# Minibinder design against a Sphingomonas phage head closure protein

Target sequence: MKRGKGLSSRLNNEIEIVRKVETDTGTGGSTESWQVLAKVPAEVICLSGREVLTEKVLQGIRVYRITIRHRTDVSEECQVRYGDEDLNIRAALDPKGQREETVILADTDGALPTR

Starting minibinder: GESLEEELEELVEKAKEALKKGSPKTAKAIMLDYLKRRVGLGPSDDAFLIFFAADRLIKEWEKENQ

Predicted structure:
Amino acid sequence: MKRGKGLSSRLNNEIEIVRKVETDTGTGGSTESWQVLAKVPAEVICLSGREVLTEKVLQGIRVYRITIRHRTDVSEECQVRYGDEDLNIRAALDPKGQREETVILADTDGALPTR
Amino acid sequence: GESLEEELEELVEKAKEALKKGSPKTAKAIMLDYLKRRVGLGPSDDAFLIFFAADRLIKEWEKENQ
């Protein structure tokens, strides 16, 4: 069991967090684009196929538990880039409330291309 | 097993009830609260998988009922 240094040793991958921004077109409408919010070290764990009971509901998508150092500016409106994958964020939370880490739950289902 | 399936079903039904009352914010809060409670009881990826499944089922239900 590792504490303190356990988080640092677990963050051995990297992700980009992107957020959608709207740009006013001047014609009463707007366009949407993606702004890189951060590029951070992360633990990325694929959970697909680990629990038989949920596997059929989640068939055809990859689901990830992603852990980063704590931050408060990540929400469902953001997406994650992990390698060549774009991921929708389903939740971003600090499950222990200790402000040490943020856990991002993200998957491939319906993610928009961000590049 | 079956207790995880019952856990998923209960979560989905609570979230649907909130959506039927016109409160999608409450439905999401119910699922997030479930996740925080479940993860706080110990390390387990089961809670995360239940959350993903519930979220997908709720979205599918919303599409069918709009």

All structures and changes in binding described here were computed, not measured.

## Helix 3 and its contacts

Step 1 introduced p.Leu32Phe and p.Asp45Val, and the parent sequence remained by far the better predicted binder. Binder Asp45 had rested against target Leu47 and formed salt bridges with Arg50 and Arg65, which valine cannot do. Position 32, in helix 2, had only grazed target Ala91. The variant could not be placed reliably, leaving the cause uncertain.

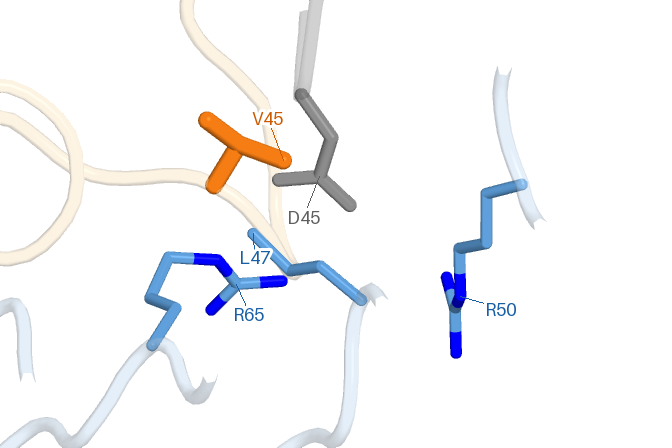
p.Asp45Val overlaid on the earlier pose near target Leu47, Arg50 and Arg65, with the old side chain gray, the new one orange and target residues blue. Dashes in these pictures mark polar contacts in a single prediction; the discussion ignores those that don't recur across predictions.

With p.Phe48Ile, p.Phe52Tyr and p.Arg56His in step 2, predicted association deteriorated sharply. Binder Ile48 lost target Val103, while Tyr52 gained hydrogen bonds to target Leu105, Ala106 and Asp107. Binder Arg56 had hydrogen-bonded to the backbone of target Val57 and Gln59 and paired with Asp109. The shorter histidine merely touched Val57, a loss that may have outweighed the new bonds.

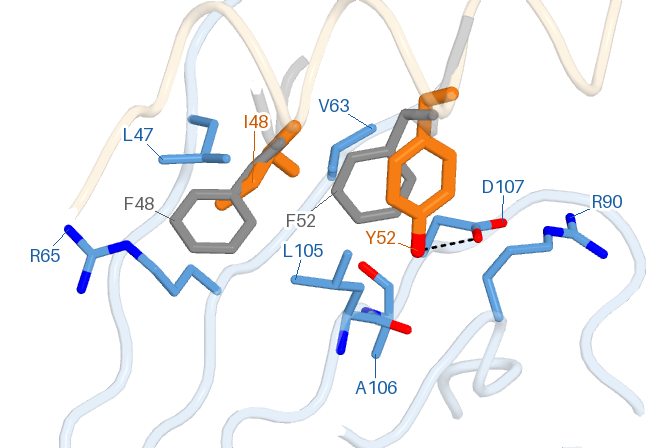
p.Phe52Tyr and p.Phe48Ile among target Leu47, Val63, Arg65, Arg90 and Leu105 to Asp107.

Checked in silico, p.Glu5Ile with p.Arg56Leu looked like a large downgrade in step 3. Binder Ile5 gained contact with target Val52, but Leu56 kept only Val57. Losing the arginine's charge and hydrogen bond donors was again a plausible cause.

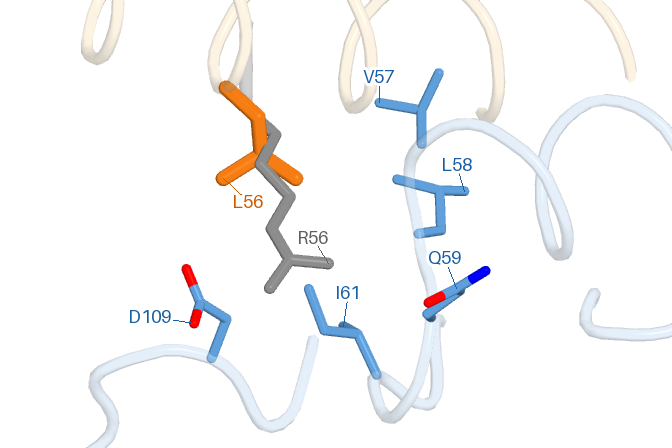
p.Arg56Leu beside target Val57, Leu58, Gln59, Ile61 and Asp109.

## Helix 1 and the neighboring helices

Step 4 made p.Leu4Val and p.Leu32Met, and the variant was predicted to outperform the parent sequence. Binder Val4 settled against target Arg50 and Leu53, and the flexible Met32 reached Ala91, where both leucines had made only glancing contact. Binder Asp46 also no longer sat near the like-charged target Glu51. Closer packing and less repulsion may both have helped. Both substitutions were carried forward.

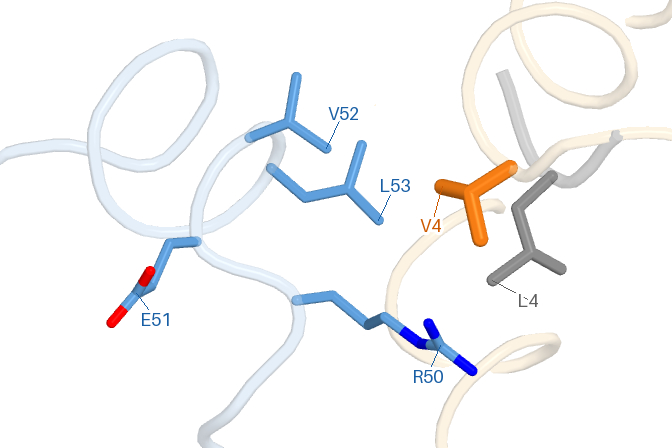
p.Leu4Val near target Arg50, Glu51, Val52 and Leu53.

With p.Glu5Gln and p.Asp45Ser in step 5, modelled association weakened greatly. Binder Gln5 lost contact with target Val52, and Ser45 gave up both the packing on Leu47 and the salt bridge to Arg65. Together with step 1, this suggested that the nearby target arginines favored an acid at position 45.

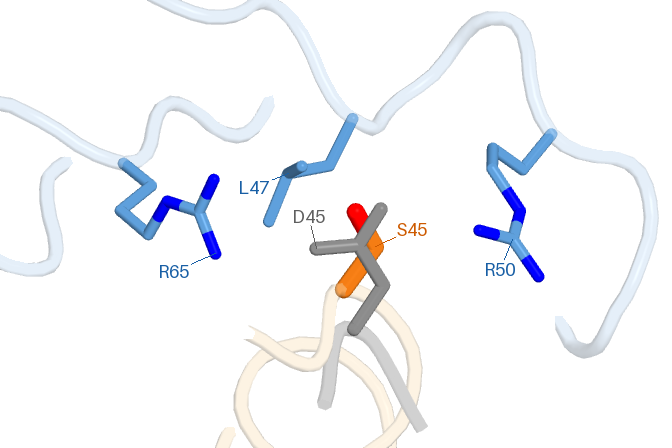
p.Asp45Ser facing target Leu47, Arg50 and Arg65.

In step 6, p.Glu5Asp, p.Phe48Leu and p.Phe52Leu amounted to a computed downgrade. Binder Asp5 scarcely reached target Val52, while Leu48 kept the phenylalanine's partners. Binder Leu52 lost target Leu47, Tyr64, Leu105 and Ala106, so this shorter, branched side chain probably filled the site less well.

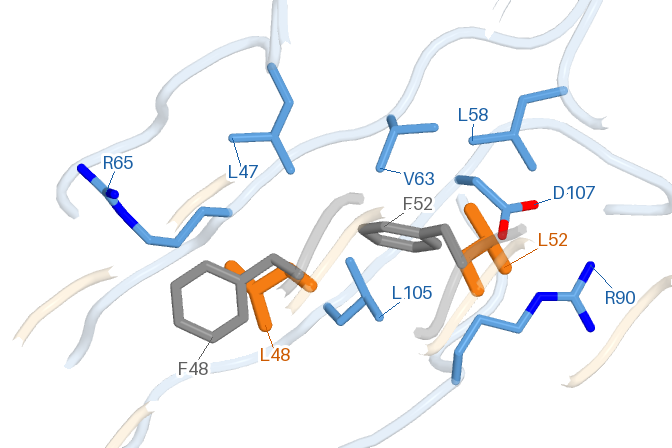
p.Phe52Leu and p.Phe48Leu among target Leu47, Leu58, Val63, Arg65, Arg90, Leu105 and Asp107.

Step 7 tried p.Glu5Leu and p.Asp46Ser, and the parent sequence stayed well ahead in predicted binding. Binder Leu5 still touched target Val52, but Ser46 lost the aspartate's salt bridge to Arg50. That pairing may have mattered in this parent, although neither substitution was tested alone.

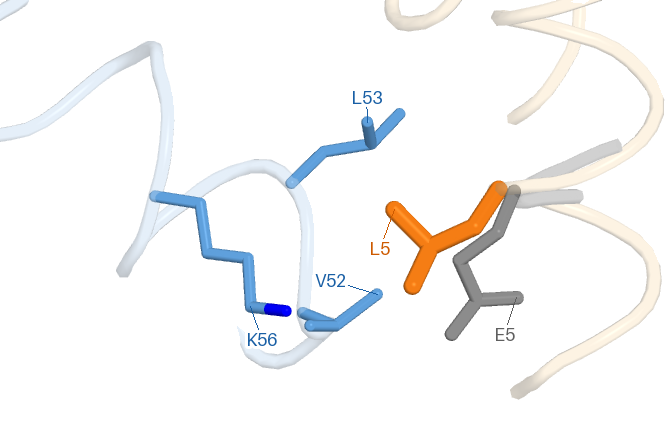
p.Glu5Leu near target Val52, Leu53 and Lys56.

## The middle and far end of helix 3

With p.Met32Leu, p.Phe48His and p.Leu49Glu in step 8, predicted association fell steeply. No dependable binding pose emerged. Binder Met32 had touched target Ala91, Phe48 had covered Leu47, Arg65 and Leu105, and Leu49 had met Leu47 and Arg50. Putting polar groups against these leucines was probably costly, since burial would strip them of water.

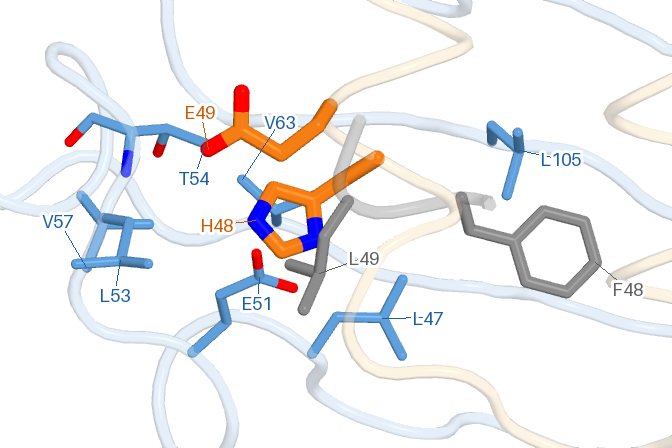
p.Leu49Glu and p.Phe48His with target Leu47, Glu51, Leu53, Thr54, Val57, Val63 and Leu105.

Step 9 modelled p.Ile50Met with p.Lys59Pro, which looked like a severe downgrade. Binder Ile50 had only brushed target Leu53, and Lys59 had sat near the like-charged Arg90, so lost contacts explained little. Proline lacks a backbone amide hydrogen and may have disrupted helix 3, but the variant had no reliable pose to inspect.

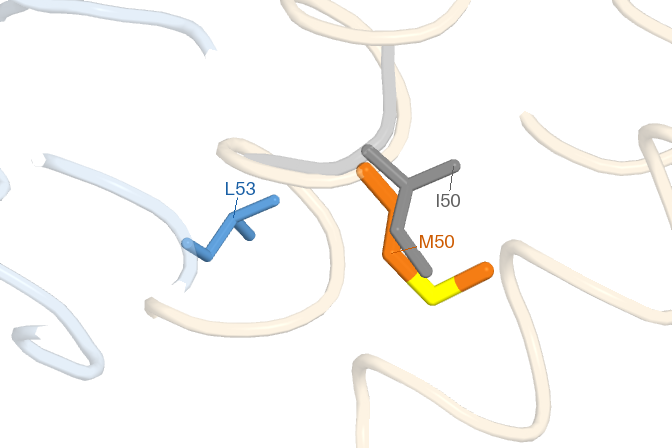
p.Ile50Met beside target Leu53.

Step 10 introduced p.Phe51Tyr and p.Lys59Val, and the variant roughly matched the parent sequence in predicted binding. Binder Tyr51 kept target Arg90, Ala91 and Leu105 and added a hydrogen bond to the Arg90 backbone. Val59 removed a positive charge near that arginine but made no lasting contact. Losses elsewhere, including the bond from binder Arg56 to target Gln59, may have offset the gains. Neither substitution was kept.

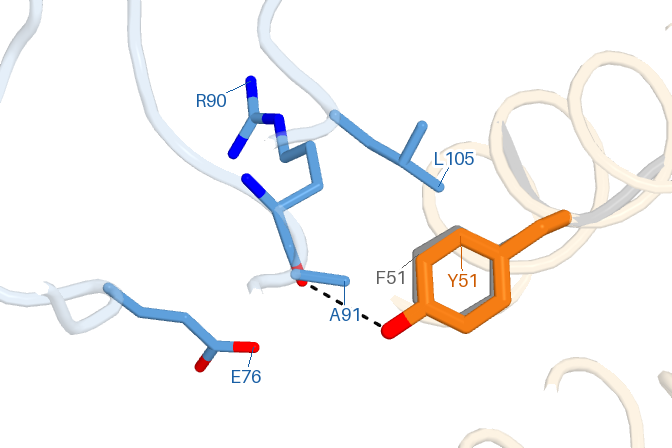
p.Phe51Tyr near target Glu76, Arg90, Ala91 and Leu105.

With p.Glu5Lys and p.Lys59Arg in step 11, computed association improved. Binder Lys5 lay against target Leu53 instead of Val52. Binder Arg59 remained near the positive target Arg90, but now packed against it and formed salt bridges with Asp107 and Asp109. Its broad guanidinium group plausibly reached acids that lysine had missed. Both substitutions entered the parent sequence.

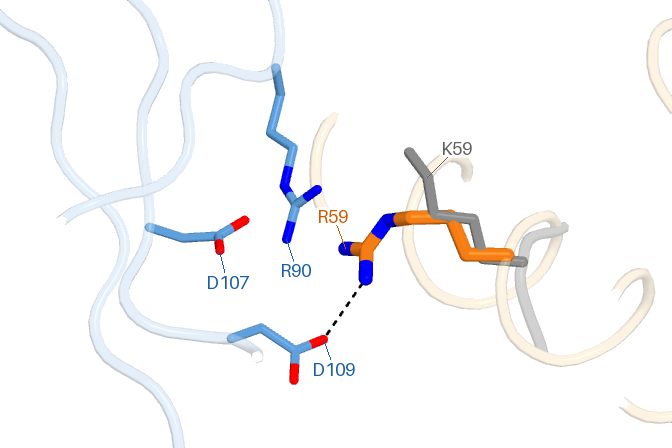
p.Lys59Arg with target Arg90, Asp107 and Asp109.

## Helix 2 and the aromatic patch

In step 12, p.Lys28Ala, p.Phe48Arg and p.Phe52Met registered in silico as a major downgrade. The pose became too uncertain to interpret. Binder Lys28 had paired with target Glu76, and both phenylalanines had lain against the target's strands. Binder Arg48 would have brought a positive charge to target Arg65 and the nonpolar Leu47 and Leu105, a likely mismatch.

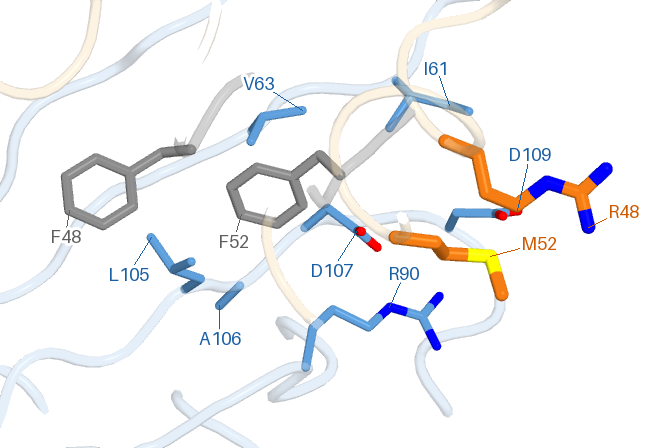
p.Phe52Met and p.Phe48Arg with target Ile61, Val63, Arg90, Leu105 to Asp107 and Asp109.

Step 13 paired p.Lys28Asn with p.Phe52Met, and the variant was predicted to bind about as well as the parent sequence, which was retained. Binder Asn28 lost the salt bridge to target Glu76, while Met52 kept all of the phenylalanine's partners except Tyr64. A long, flexible nonpolar chain apparently could replace the ring, making Arg48 the likeliest problem in step 12.

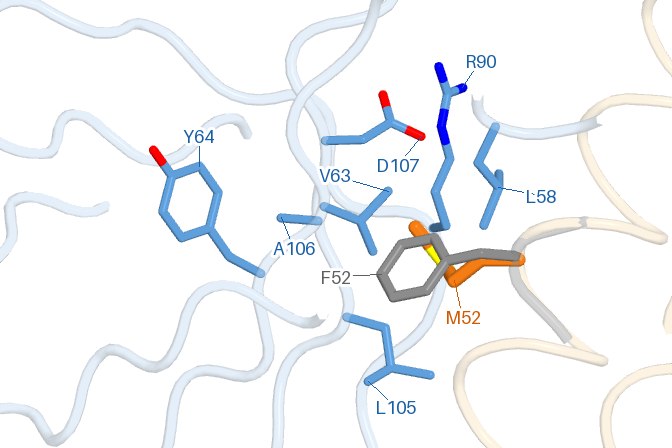
p.Phe52Met among target Leu58, Val63, Tyr64, Arg90 and Leu105 to Asp107.

## The amino terminus and helix packing

With p.Gly1Tyr and p.Ala53Ile in step 14, modelled association deteriorated badly. Binder Tyr1 lost the glycine's backbone hydrogen bond to target Glu51. Binder Ala53 had nestled against target Thr54, Val57 and Leu58, whereas isoleucine met Glu55 and Leu58. Its bulk may have shifted the fit, since binder Val4 and Lys5 also lost contacts and Arg56 lost its bond to target Gln59.

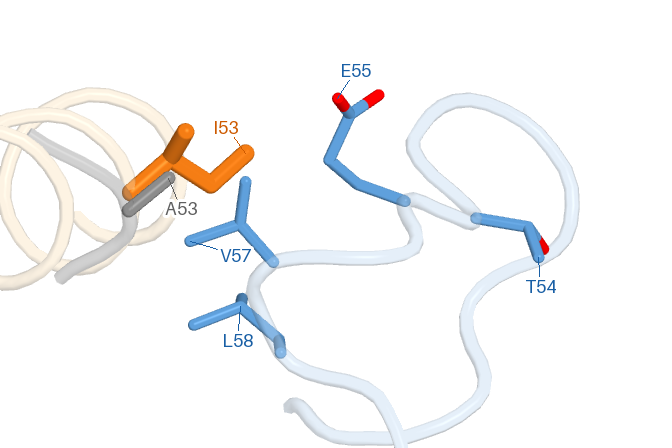
p.Ala53Ile against target Thr54, Glu55, Val57 and Leu58.

Step 15 checked p.Gly1Asn and p.Asp46Trp in silico; they looked like a wash and were not kept. Binder Asn1 also lost the bond to target Glu51, which suggested that it was dispensable and pointed to Ile53 in step 14. Binder Asp46 had no stable target contact in this parent, unlike in step 7, and tryptophan made none either.

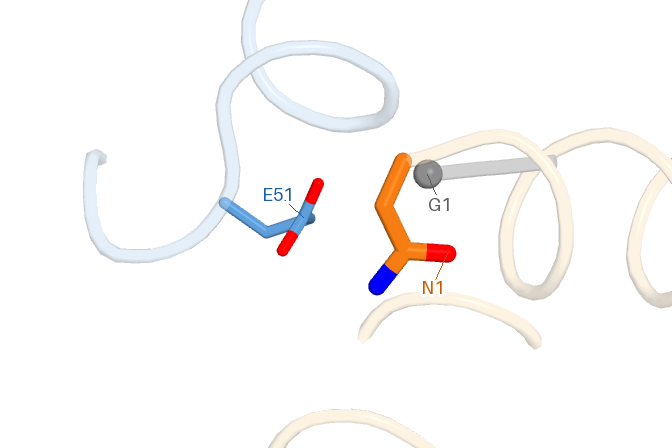
p.Gly1Asn near target Glu51.

Step 16 made p.Ala15Val, p.Ala47Ile and p.Phe48Tyr, and the variant was predicted to surpass the parent sequence. Binder Tyr48 stayed against target Arg65 and Leu105 but left Leu47. Binder positions 15 and 47 had no steady target contact before or after, so their larger side chains may have adjusted the binder's own packing. Binder Leu8, Val39 and Pro43 gained target Thr54, Leu93 and Pro95, respectively, while Lys28 lost Glu76, Met32 lost Ala91 and Phe52 lost Asp107. The contacts singled out no one substitution, and all three were kept.

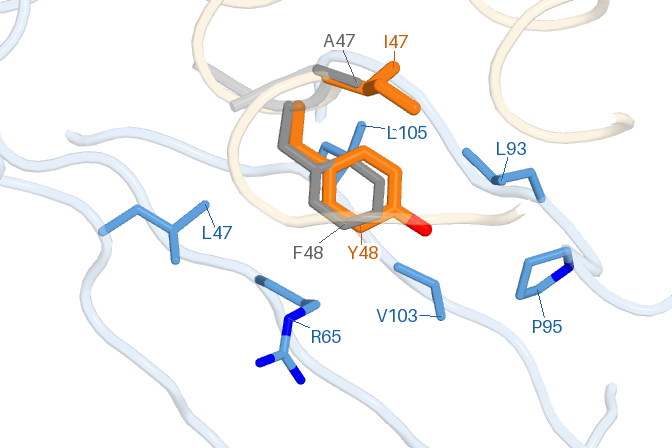
p.Phe48Tyr and p.Ala47Ile with target Leu47, Arg65, Leu93, Pro95, Val103 and Leu105.

## The interface as a whole

The best design combined the substitutions from steps 4, 11 and 16. It had a confidently modelled interface and was predicted to bind far better than the starting design.

Final sequence: GESVKEELEELVEKVKEALKKGSPKTAKAIMMDYLKRRVGLGPSDDIYLIFFAADRLIREWEKENQ

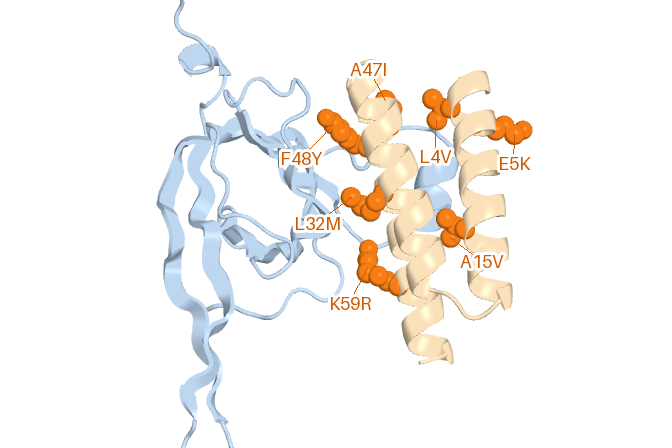
The final complex, with the target pale blue, the binder pale orange and side chains that differ from the start as orange spheres.

Most of the interface rested on binder helix 3, though substitutions were always made in groups, so individual preferences remain inferences. The predictions favored large, uncharged side chains over the target's strands: an aromatic at binder position 48 against target Arg65 and Leu105, another at 51 against Arg90 and Ala91, and phenylalanine or methionine at 52 against Leu58, Val63 and Leu105. They also favored binder Leu49 against target Leu47 and the small Ala53 beside Thr54 and Val57.

Around this patch, the predictions favored complementary charges: binder Asp45 for target Arg50 and Arg65, Arg56 for Asp109 and the backbone of Val57 and Gln59, and Arg59 for Asp107 and Asp109. Binder positions 1 and 28 appeared more forgiving. They disfavored designs that removed Asp45 or Arg56, put charge at 48 or 49, added bulk at 53, or placed proline in helix 3.